# Designing a nanobody against [ribosomal protein bS18]-alanine N-acetyltransferase

Bacterial target: MEAGDIDEVLEIERESFPKPWTRPMFEGELKNPVAFSYTLTLRPREGVVEIGGYCVLWVVHGEGHILNIAVNPKYRGKGVATRLLSLMLALMKRNMVYEVFLEVRVSNEVARGLYRKFGFRESFVRKNYYGDEDAIVMVLDL

Starting nanobody, numbered sequentially: QVQLQESGGGLVQPGGSLRLSCAASGTDDDDFPTGWYRQAPGKERELVASILLSGRTVYAESVEGRFTISRDNVKNTLYLQMNSLKPEDTAMYYCRDYPKHSWGQGTQVTVSS

Predicted complex (target, then binder):
């Protein structure tokens, strides 16, 4: 992810989450030494490049944390989330990560189901994490 | 949105000690991972110390044995105890609440005779 991608990322972010990340939050992670920010780009036709999805993750001394993952609504149902998760986990393995964490809204059954298919297990609850809802912390051992 | 305020920086002689504080507001979760980072003039920002989600503490090699990170979950405050300070520890120090903040202004630590 480059600074020039953030406008397109913010459009997807606003359509994907009840409390979307802001521009300063994405820019802040671009400057974060433990953060990795990726876009998955797609070429639907010649001369056209679009963001199919994006992610932000942290790697800190053997622990990985998936902070944000979203799919462009235009490309839902095409395996983009699965590709992003696979790429993030491969990166984390290369960086000697042995545990991966994420938070997900208790109400987000679709995302929780996807993470379980990757082998994430539900571990504990962070009360009021989102301000309007609890988070379930999910863990994957690598 | 969580708001973070760094404090406790200052001017200190080599071999001296400082204790940095980071007050977090807008969170009531005792298990939030937090970390301390620093940036020296002309250098990239680096991780100094972190409390991981597992509860483990980790340190940059350059500060291990000299610095201690801790968190008071009742006060929702992160601390960095810095002992045996060296001129190379001179930097702007930042805390960061995982996962969703812009960088704050930080607190300056200057180690000079």
């Amino acid at each position: 992810m480059e600074a020039g991608d953030i406008d397109e990322v913010l459009e997807i972010e606003r359509e994907s989450f009840p409390k979307p990340w802001t521009r300063p939050m994405f820019e802040g992670e671009l400057k974060n030494p433990v953060a990795f920010s990726y876009t998955l780009t797609l070429r639907p036709r010649e001369g056209v490049v679009e963001i199919g999805g994006y992610c932000v993750l942290w790697v800190v001394h053997g622990e990985g944390h998936i902070l944000n993952i979203a799919v462009n609504p235009k490309y839902r149902g095409k395996g983009v989330a699965t590709r992003l998760l696979s790429l993030m986990l491969a990166l984390m393995k290369r960086n000697m990560v042995y545990e991966v964490f994420l938070e997900v809204r208790v109400s987000n059954e679709v995302a929780r189901g996807l993470y379980r298919k990757f082998g994430f297990r539900e571990s504990f609850v962070r009360k009021n994490y989102y301000g309007d809802e609890d988070a379930i912390v999910m863990v994957l051992d690598l | 949105q969580v708001q973070l305020q760094e404090s406790g920086g200052g001017l200190v002689q080599p071999g001296g000690s400082l204790r940095l504080s980071c007050a977090a507001s807008g969170t009531d979760d005792d298990d939030f991972p937090t970390g301390w980072y620093r940036q020296a003039p002309g250098k990239e920002r680096e991780l100094v110390a972190s409390i991981l989600l597992s509860g483990r503490t980790v340190y940059a090699e350059s500060v291990e044995g000299r610095f201690t990170i801790s968190r008071d979950n009742v006060k929702n405050t992160l601390y960095l105890q810095m002992n045996s300070l060296k001129p190379e520890d001179t930097a702007m120090y930042y805390c960061r609440d995982y996962p969703k903040h812009s960088w704050g202004q930080g607190t300056q630590v200057t180690v000079s005779s």

All structures and binding effects here are computed predictions, not measurements.

## Round 1: asparagine in place of Asp31, methionine in place of Leu53

The binder's Asp31 (CDR1) grazes target Arg126. Its Leu53 (CDR2) rests against target His65 and Phe101, with a backbone hydrogen bond to Glu63. Will binding tighten or loosen?

Prediction: It tightens, and both edits carry forward. Asn31 brushes target Phe124 and Arg126. Met53 keeps leucine's contacts and adds Arg126, perhaps through its longer reach.

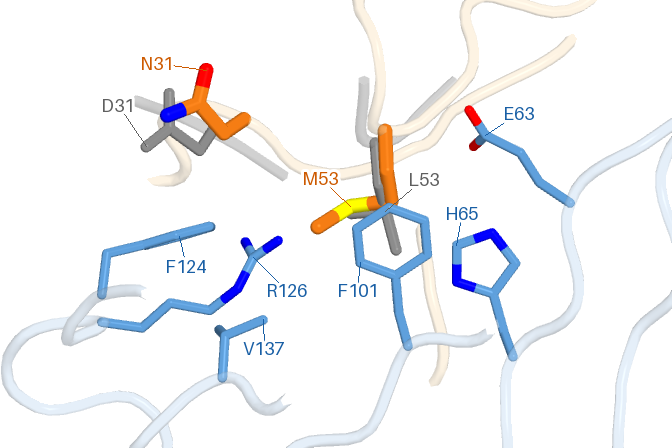
Met53 and Asn31 near target His65, Phe101 and Arg126, with old side chains gray, new ones orange and target residues blue. Here and below, any dashes link polar atoms that lie close in one sampled model; the text follows the consensus of the predictions, so the two can differ.

## Round 2: leucine in place of Phe32, phenylalanine in place of Met53

Phe32 (CDR1) has no steady partner, while Met53 meets target Glu63, His65, Phe101 and Arg126. Should we expect improvement?

Prediction: No, a steep decline, with no reliable pose. A rigid ring may not fit where methionine bends.

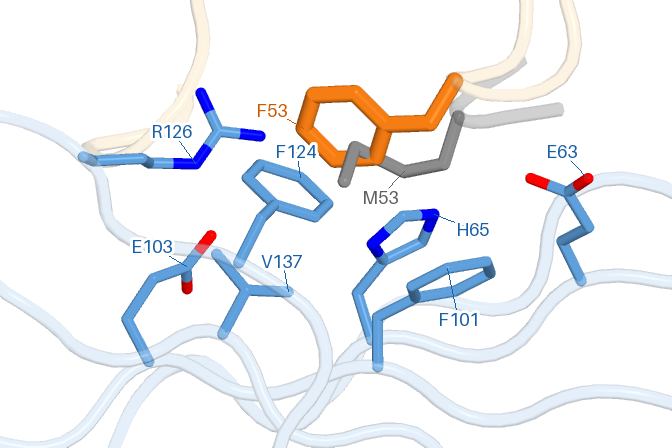
Phe53 overlaid on the earlier pose, near target His65 and Phe101.

## Round 3: leucine in place of Tyr98, isoleucine in place of Lys100

In CDR3, Tyr98 lies against target Trp58 and His65. Lys100 touches target Tyr129 and hydrogen-bonds to its backbone. Does binding stay intact?

Prediction: It changes greatly for the worse, and placement becomes uncertain. Isoleucine's side chain cannot form that hydrogen bond, which may contribute.

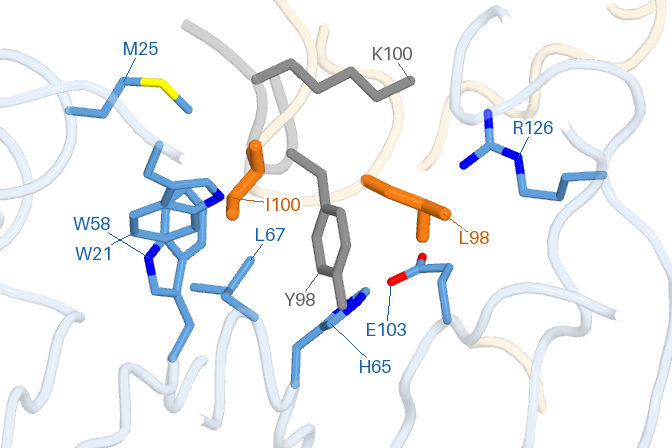
Leu98 and Ile100 near target Met25, Trp58 and His65.

## Round 4: asparagine in place of both Met53 and Tyr98

Both binder residues touch target His65; Met53 also covers Phe101, and Tyr98 covers Trp58. Should we worry?

Prediction: Yes, binding worsens sharply, without a trustworthy pose. Short, polar asparagine may be a poor partner for target Phe101.

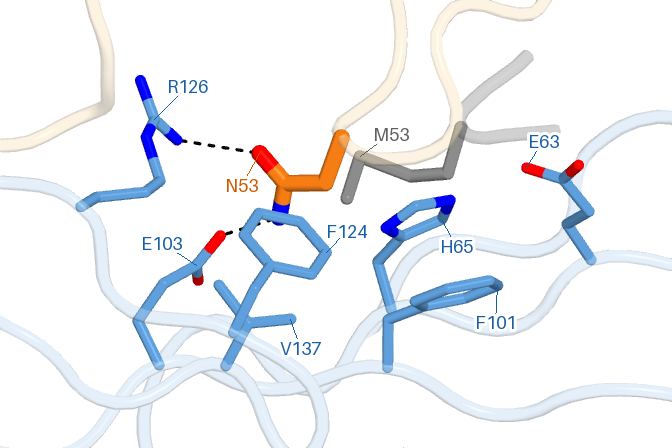
Asn53 near target His65 and Phe101.

## Round 5: histidine in place of Thr27, asparagine in place of Met53

Thr27 (CDR1) makes no lasting contact, whereas Met53 leans on target His65, Phe101 and Arg126. Tighter or looser?

Prediction: Much looser, with no dependable pose. Asn53 recurs in this decline, making it the likelier cause.

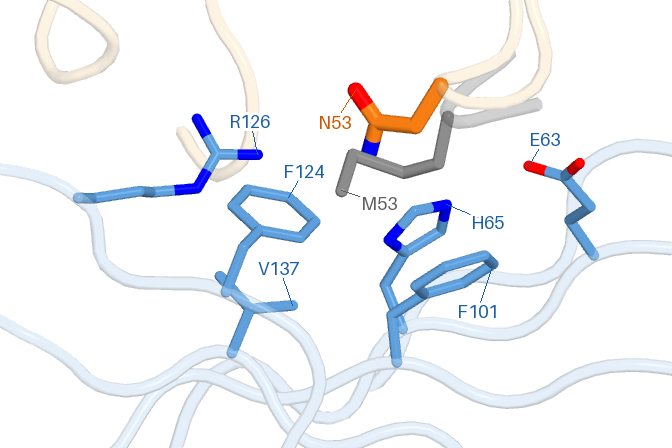
Asn53 overlaid on the earlier pose, near target Phe101 and Arg126.

## Round 6: tyrosine in place of both Asn31 and Ser102

Asn31 skims target Phe124 and Arg126, and Ser102 (CDR3) touches target Pro24. Would these edits help?

Prediction: No, expect a large decline and an unresolved pose. Either ring could crowd a site that held a small residue.

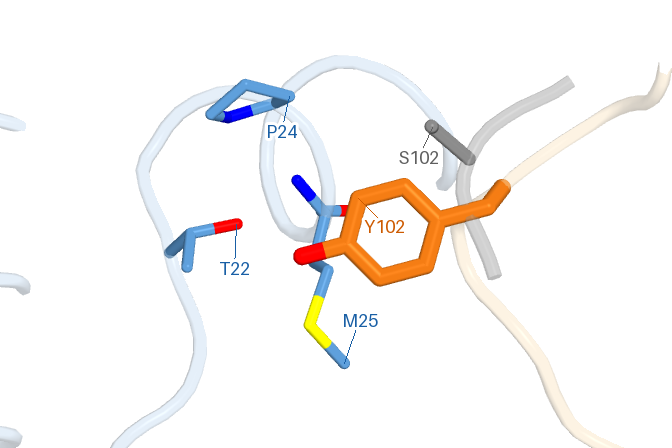
Tyr102 overlaid on the earlier pose, near target Pro24 and Met25.

## Round 7: alanine in place of Leu52, tryptophan in place of Tyr98

Leu52 (CDR2) sits against target Val60 and Glu63, and Tyr98 against target Trp58 and His65. Will binding hold or change?

Prediction: It deteriorates badly, leaving no convincing pose. Alanine may fall short of target Val60, and tryptophan may be too bulky.

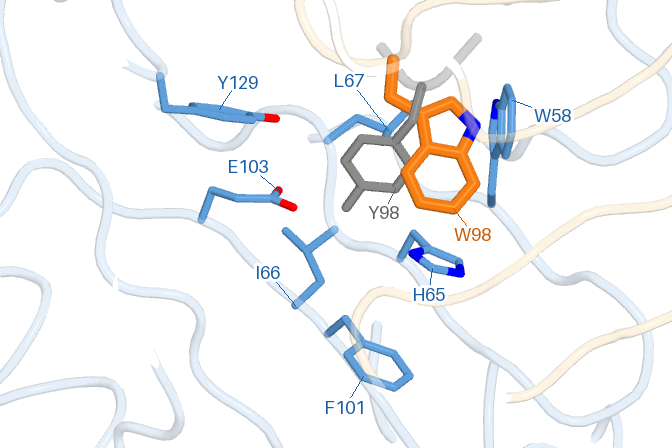
Trp98 near target Trp58, His65 and Leu67.

## Round 8: tyrosine in place of Ser54, aspartate in place of Tyr98

Ser54 (CDR2) hydrogen-bonds to target Glu63 through side chain and backbone. Tyr98 contacts target Trp58 and His65. Is there cause for concern?

Prediction: No, binding improves, and both edits join the running best. Tyr54 trades the hydrogen bonds for packing on target Phe101, while Asp98 only grazes target Trp58. The binder's Pro33 and Pro99 now meet that tryptophan, and Pro99 leaves target Tyr129. The new nonpolar contacts may outweigh the losses.

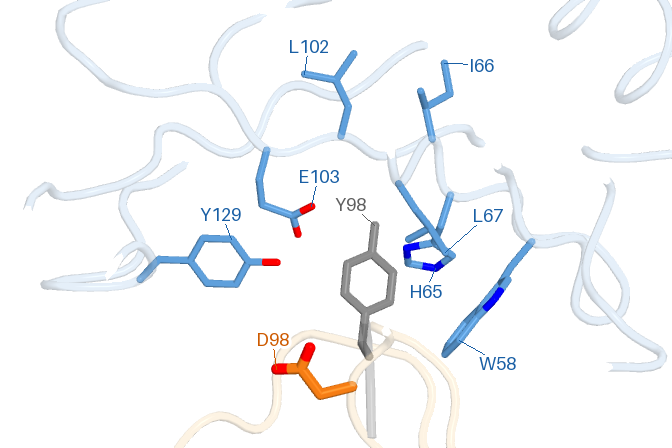
Asp98 near target Trp58 and His65.

## Round 9: proline in place of Asp29, leucine in place of Ser102

Asp29 (CDR1) lacks a stable contact, and Ser102 lightly touches target Pro24 and Met25. Does the grip strengthen or weaken?

Prediction: It weakens greatly, and the pose is doubtful. Proline may distort CDR1, or leucine may crowd the target helix.

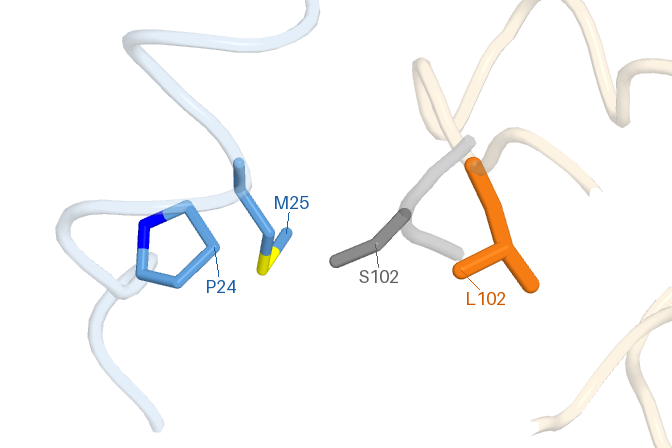
Leu102 overlaid on the earlier pose, near target Pro24 and Met25.

## Round 10: aspartate in place of Asn31, histidine in place of Leu52

Asn31 now rests on target Arg126, with a backbone hydrogen bond to it. Leu52 contacts target Val60 and Glu63. Should the binder improve?

Prediction: No, it falls far behind, with no settled pose. The starting design accommodated Asp31, so suspicion falls on polar histidine beside target Val60.

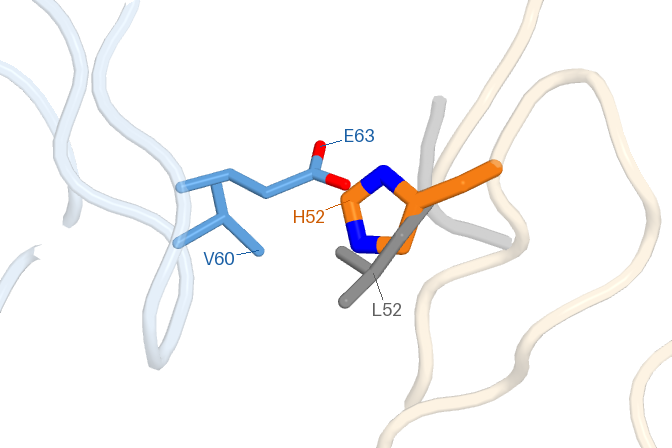
His52 overlaid on the earlier pose, near target Val60 and Glu63.

## Round 11: valine in place of Pro33, tryptophan in place of Leu52

The binder's Pro33 (CDR1) nestles against target Trp58, Val60 and His65, while Leu52 meets Val60 and Glu63. Is binding preserved?

Prediction: It suffers severely, and no credible pose emerges. Tryptophan may overfill leucine's space, or valine may reshape the loop.

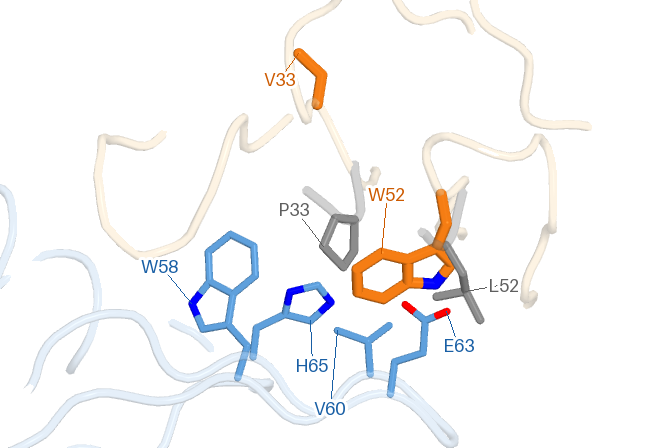
Val33 and Trp52 overlaid on the earlier pose, near target Trp58 and Val60.

## Round 12: tyrosine in place of Asn31, phenylalanine in place of Pro99

Asn31 engages target Arg126, and Pro99 (CDR3) sits among target Trp21, Trp58 and Leu67. Could this wreck binding?

Prediction: Yes, binding drops steeply, with uncertain placement. Compact proline may fit where phenylalanine cannot, though Tyr31 also featured in round 6's decline.

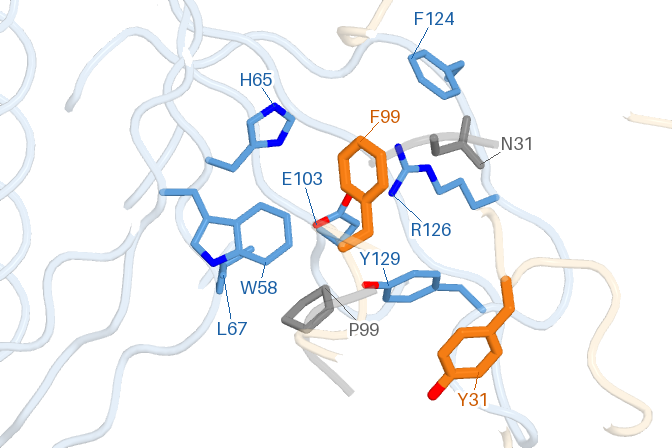
Phe99 and Tyr31 overlaid on the earlier pose, near target Trp58 and Arg126.

## Round 13: lysine in place of Arg96, phenylalanine in place of Asp97

In CDR3, Arg96 forms a salt bridge with target Glu29, and Asp97 has no steady partner. Tighter or looser?

Prediction: Tighter, so both edits stay. Lys96 keeps the bridge and also packs against target Trp58, which Phe97 brushes. Pro99 gains contact with target Glu29. Better coverage of the tryptophan with the charge pair intact may explain the gain.

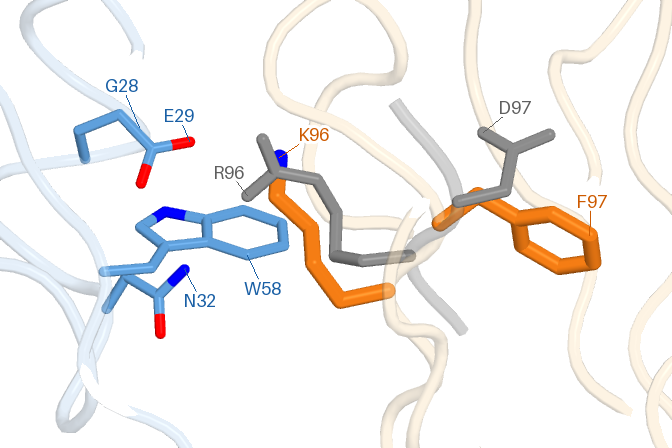
Lys96 and Phe97 near target Glu29 and Trp58.

## Round 14: aspartate in place of Met53, arginine in place of Tyr54

Both binder residues lie against target Phe101; Met53 also touches His65 and bonds to Glu63 through its backbone. Can we expect a gain?

Prediction: No, a large loss, with no reliable pose. Charged groups probably suit this aromatic patch poorly, and target Glu63 may repel aspartate.

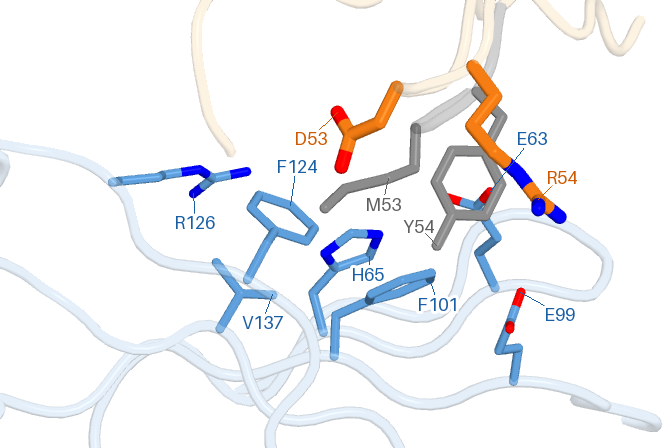
Asp53 and Arg54 overlaid on the earlier pose, near target Glu63 and Phe101.

## Round 15: glutamine in place of Val58, asparagine in place of Pro99

Val58 (CDR2) touches target His61, and Pro99 contacts target Trp21, Glu29, Trp58 and Leu67. Does binding stay as it is?

Prediction: It becomes far weaker, and the pose is unclear. Asparagine may lack the rigidity and nonpolar surface this site prefers, though glutamine could share responsibility.

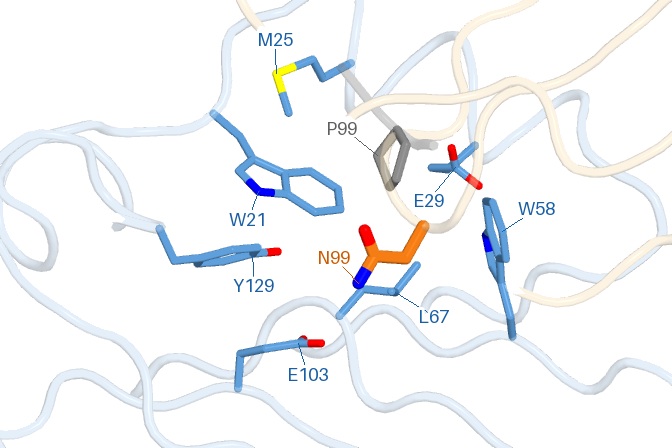
Asn99 overlaid on the earlier pose, near target Trp21, Trp58 and Leu67.

## Round 16: methionine in place of Arg56, leucine in place of Val58

Arg56 (CDR2) hydrogen-bonds to the target's Tyr98, and Val58 rests on target His61. Should we be uneasy?

Prediction: Yes, binding worsens greatly. Leu58 still touches target His61, but Met56 finds no steady partner and Pro99 loses target Glu29. The missing hydrogen bond probably contributes.

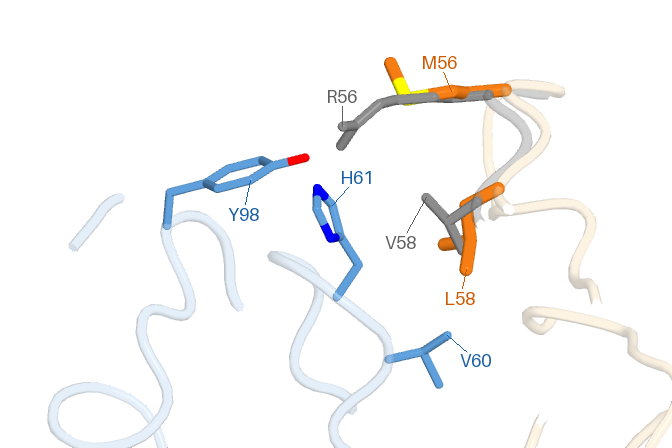
Met56 and Leu58 near target His61 and Tyr98.

## Round 17: phenylalanine in place of Tyr54, leucine in place of Val58

Tyr54 lies against target Phe101, and Val58 against target His61. Will binding tighten or loosen?

Prediction: It loosens, and the running best stands. Both contacts persist, and Phe54 and Met53 reach target Phe124, while the binder's framework Arg45 loses target Pro33. These shifts do not clearly explain the decline. Leu58 accompanies a milder drop here, suggesting that losing Arg56 mattered in round 16.

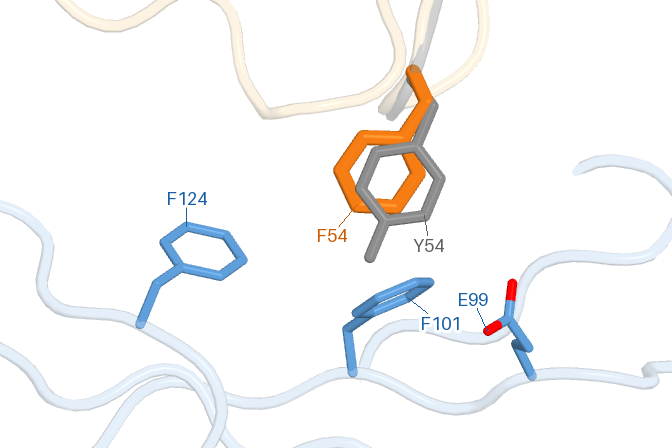
Phe54 near target Glu99, Phe101 and Phe124.

## The overall best

The best design combines the edits of rounds 1, 8 and 13. It has a confidently modelled interface and is predicted to bind far better than the start.

Final sequence: QVQLQESGGGLVQPGGSLRLSCAASGTDDDNFPTGWYRQAPGKERELVASILMYGRTVYAESVEGRFTISRDNVKNTLYLQMNSLKPEDTAMYYCKFDPKHSWGQGTQVTVSS

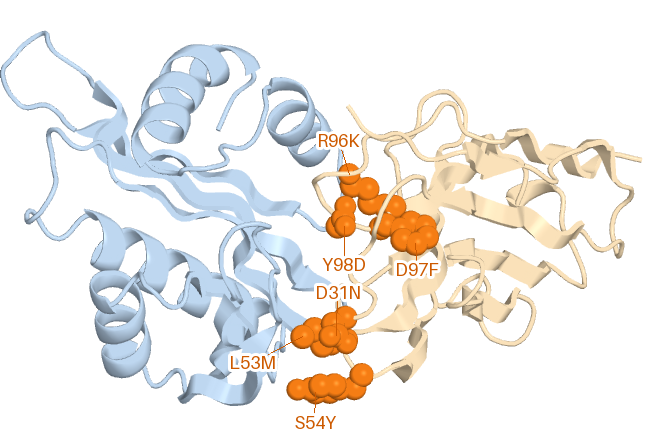
The final complex, with the target pale blue, the binder pale orange and changed side chains as orange spheres.

## What this target wants

Because edits came in pairs, individual preferences are inferences.

The predictions favor nonpolar cover for target Trp58, supplied by the binder's Phe32, Pro33 and Pro99, together with a positive residue at 96 paired with target Glu29. In CDR2 they favor leucine at 52 against target Val60, flexible methionine at 53 against His65 and Phe101, and tyrosine at 54 against Phe101. Arg56 supplies a hydrogen bond to target Tyr98, and Val58 meets target His61.

The binder's Asn31 touches target Arg126, and Lys100 touches target Met25. In the unedited framework, Tyr37, Arg45 and Leu47 cover target Pro33 and Val34, while Trp103 hydrogen-bonds to the backbone of target Gly28.

The predictions argue against polar or aromatic residues at binder position 53, larger residues at 31, 58 or 102, and replacing Leu52, Arg56 or either interface proline. They also show that added contacts alone do not guarantee a better design.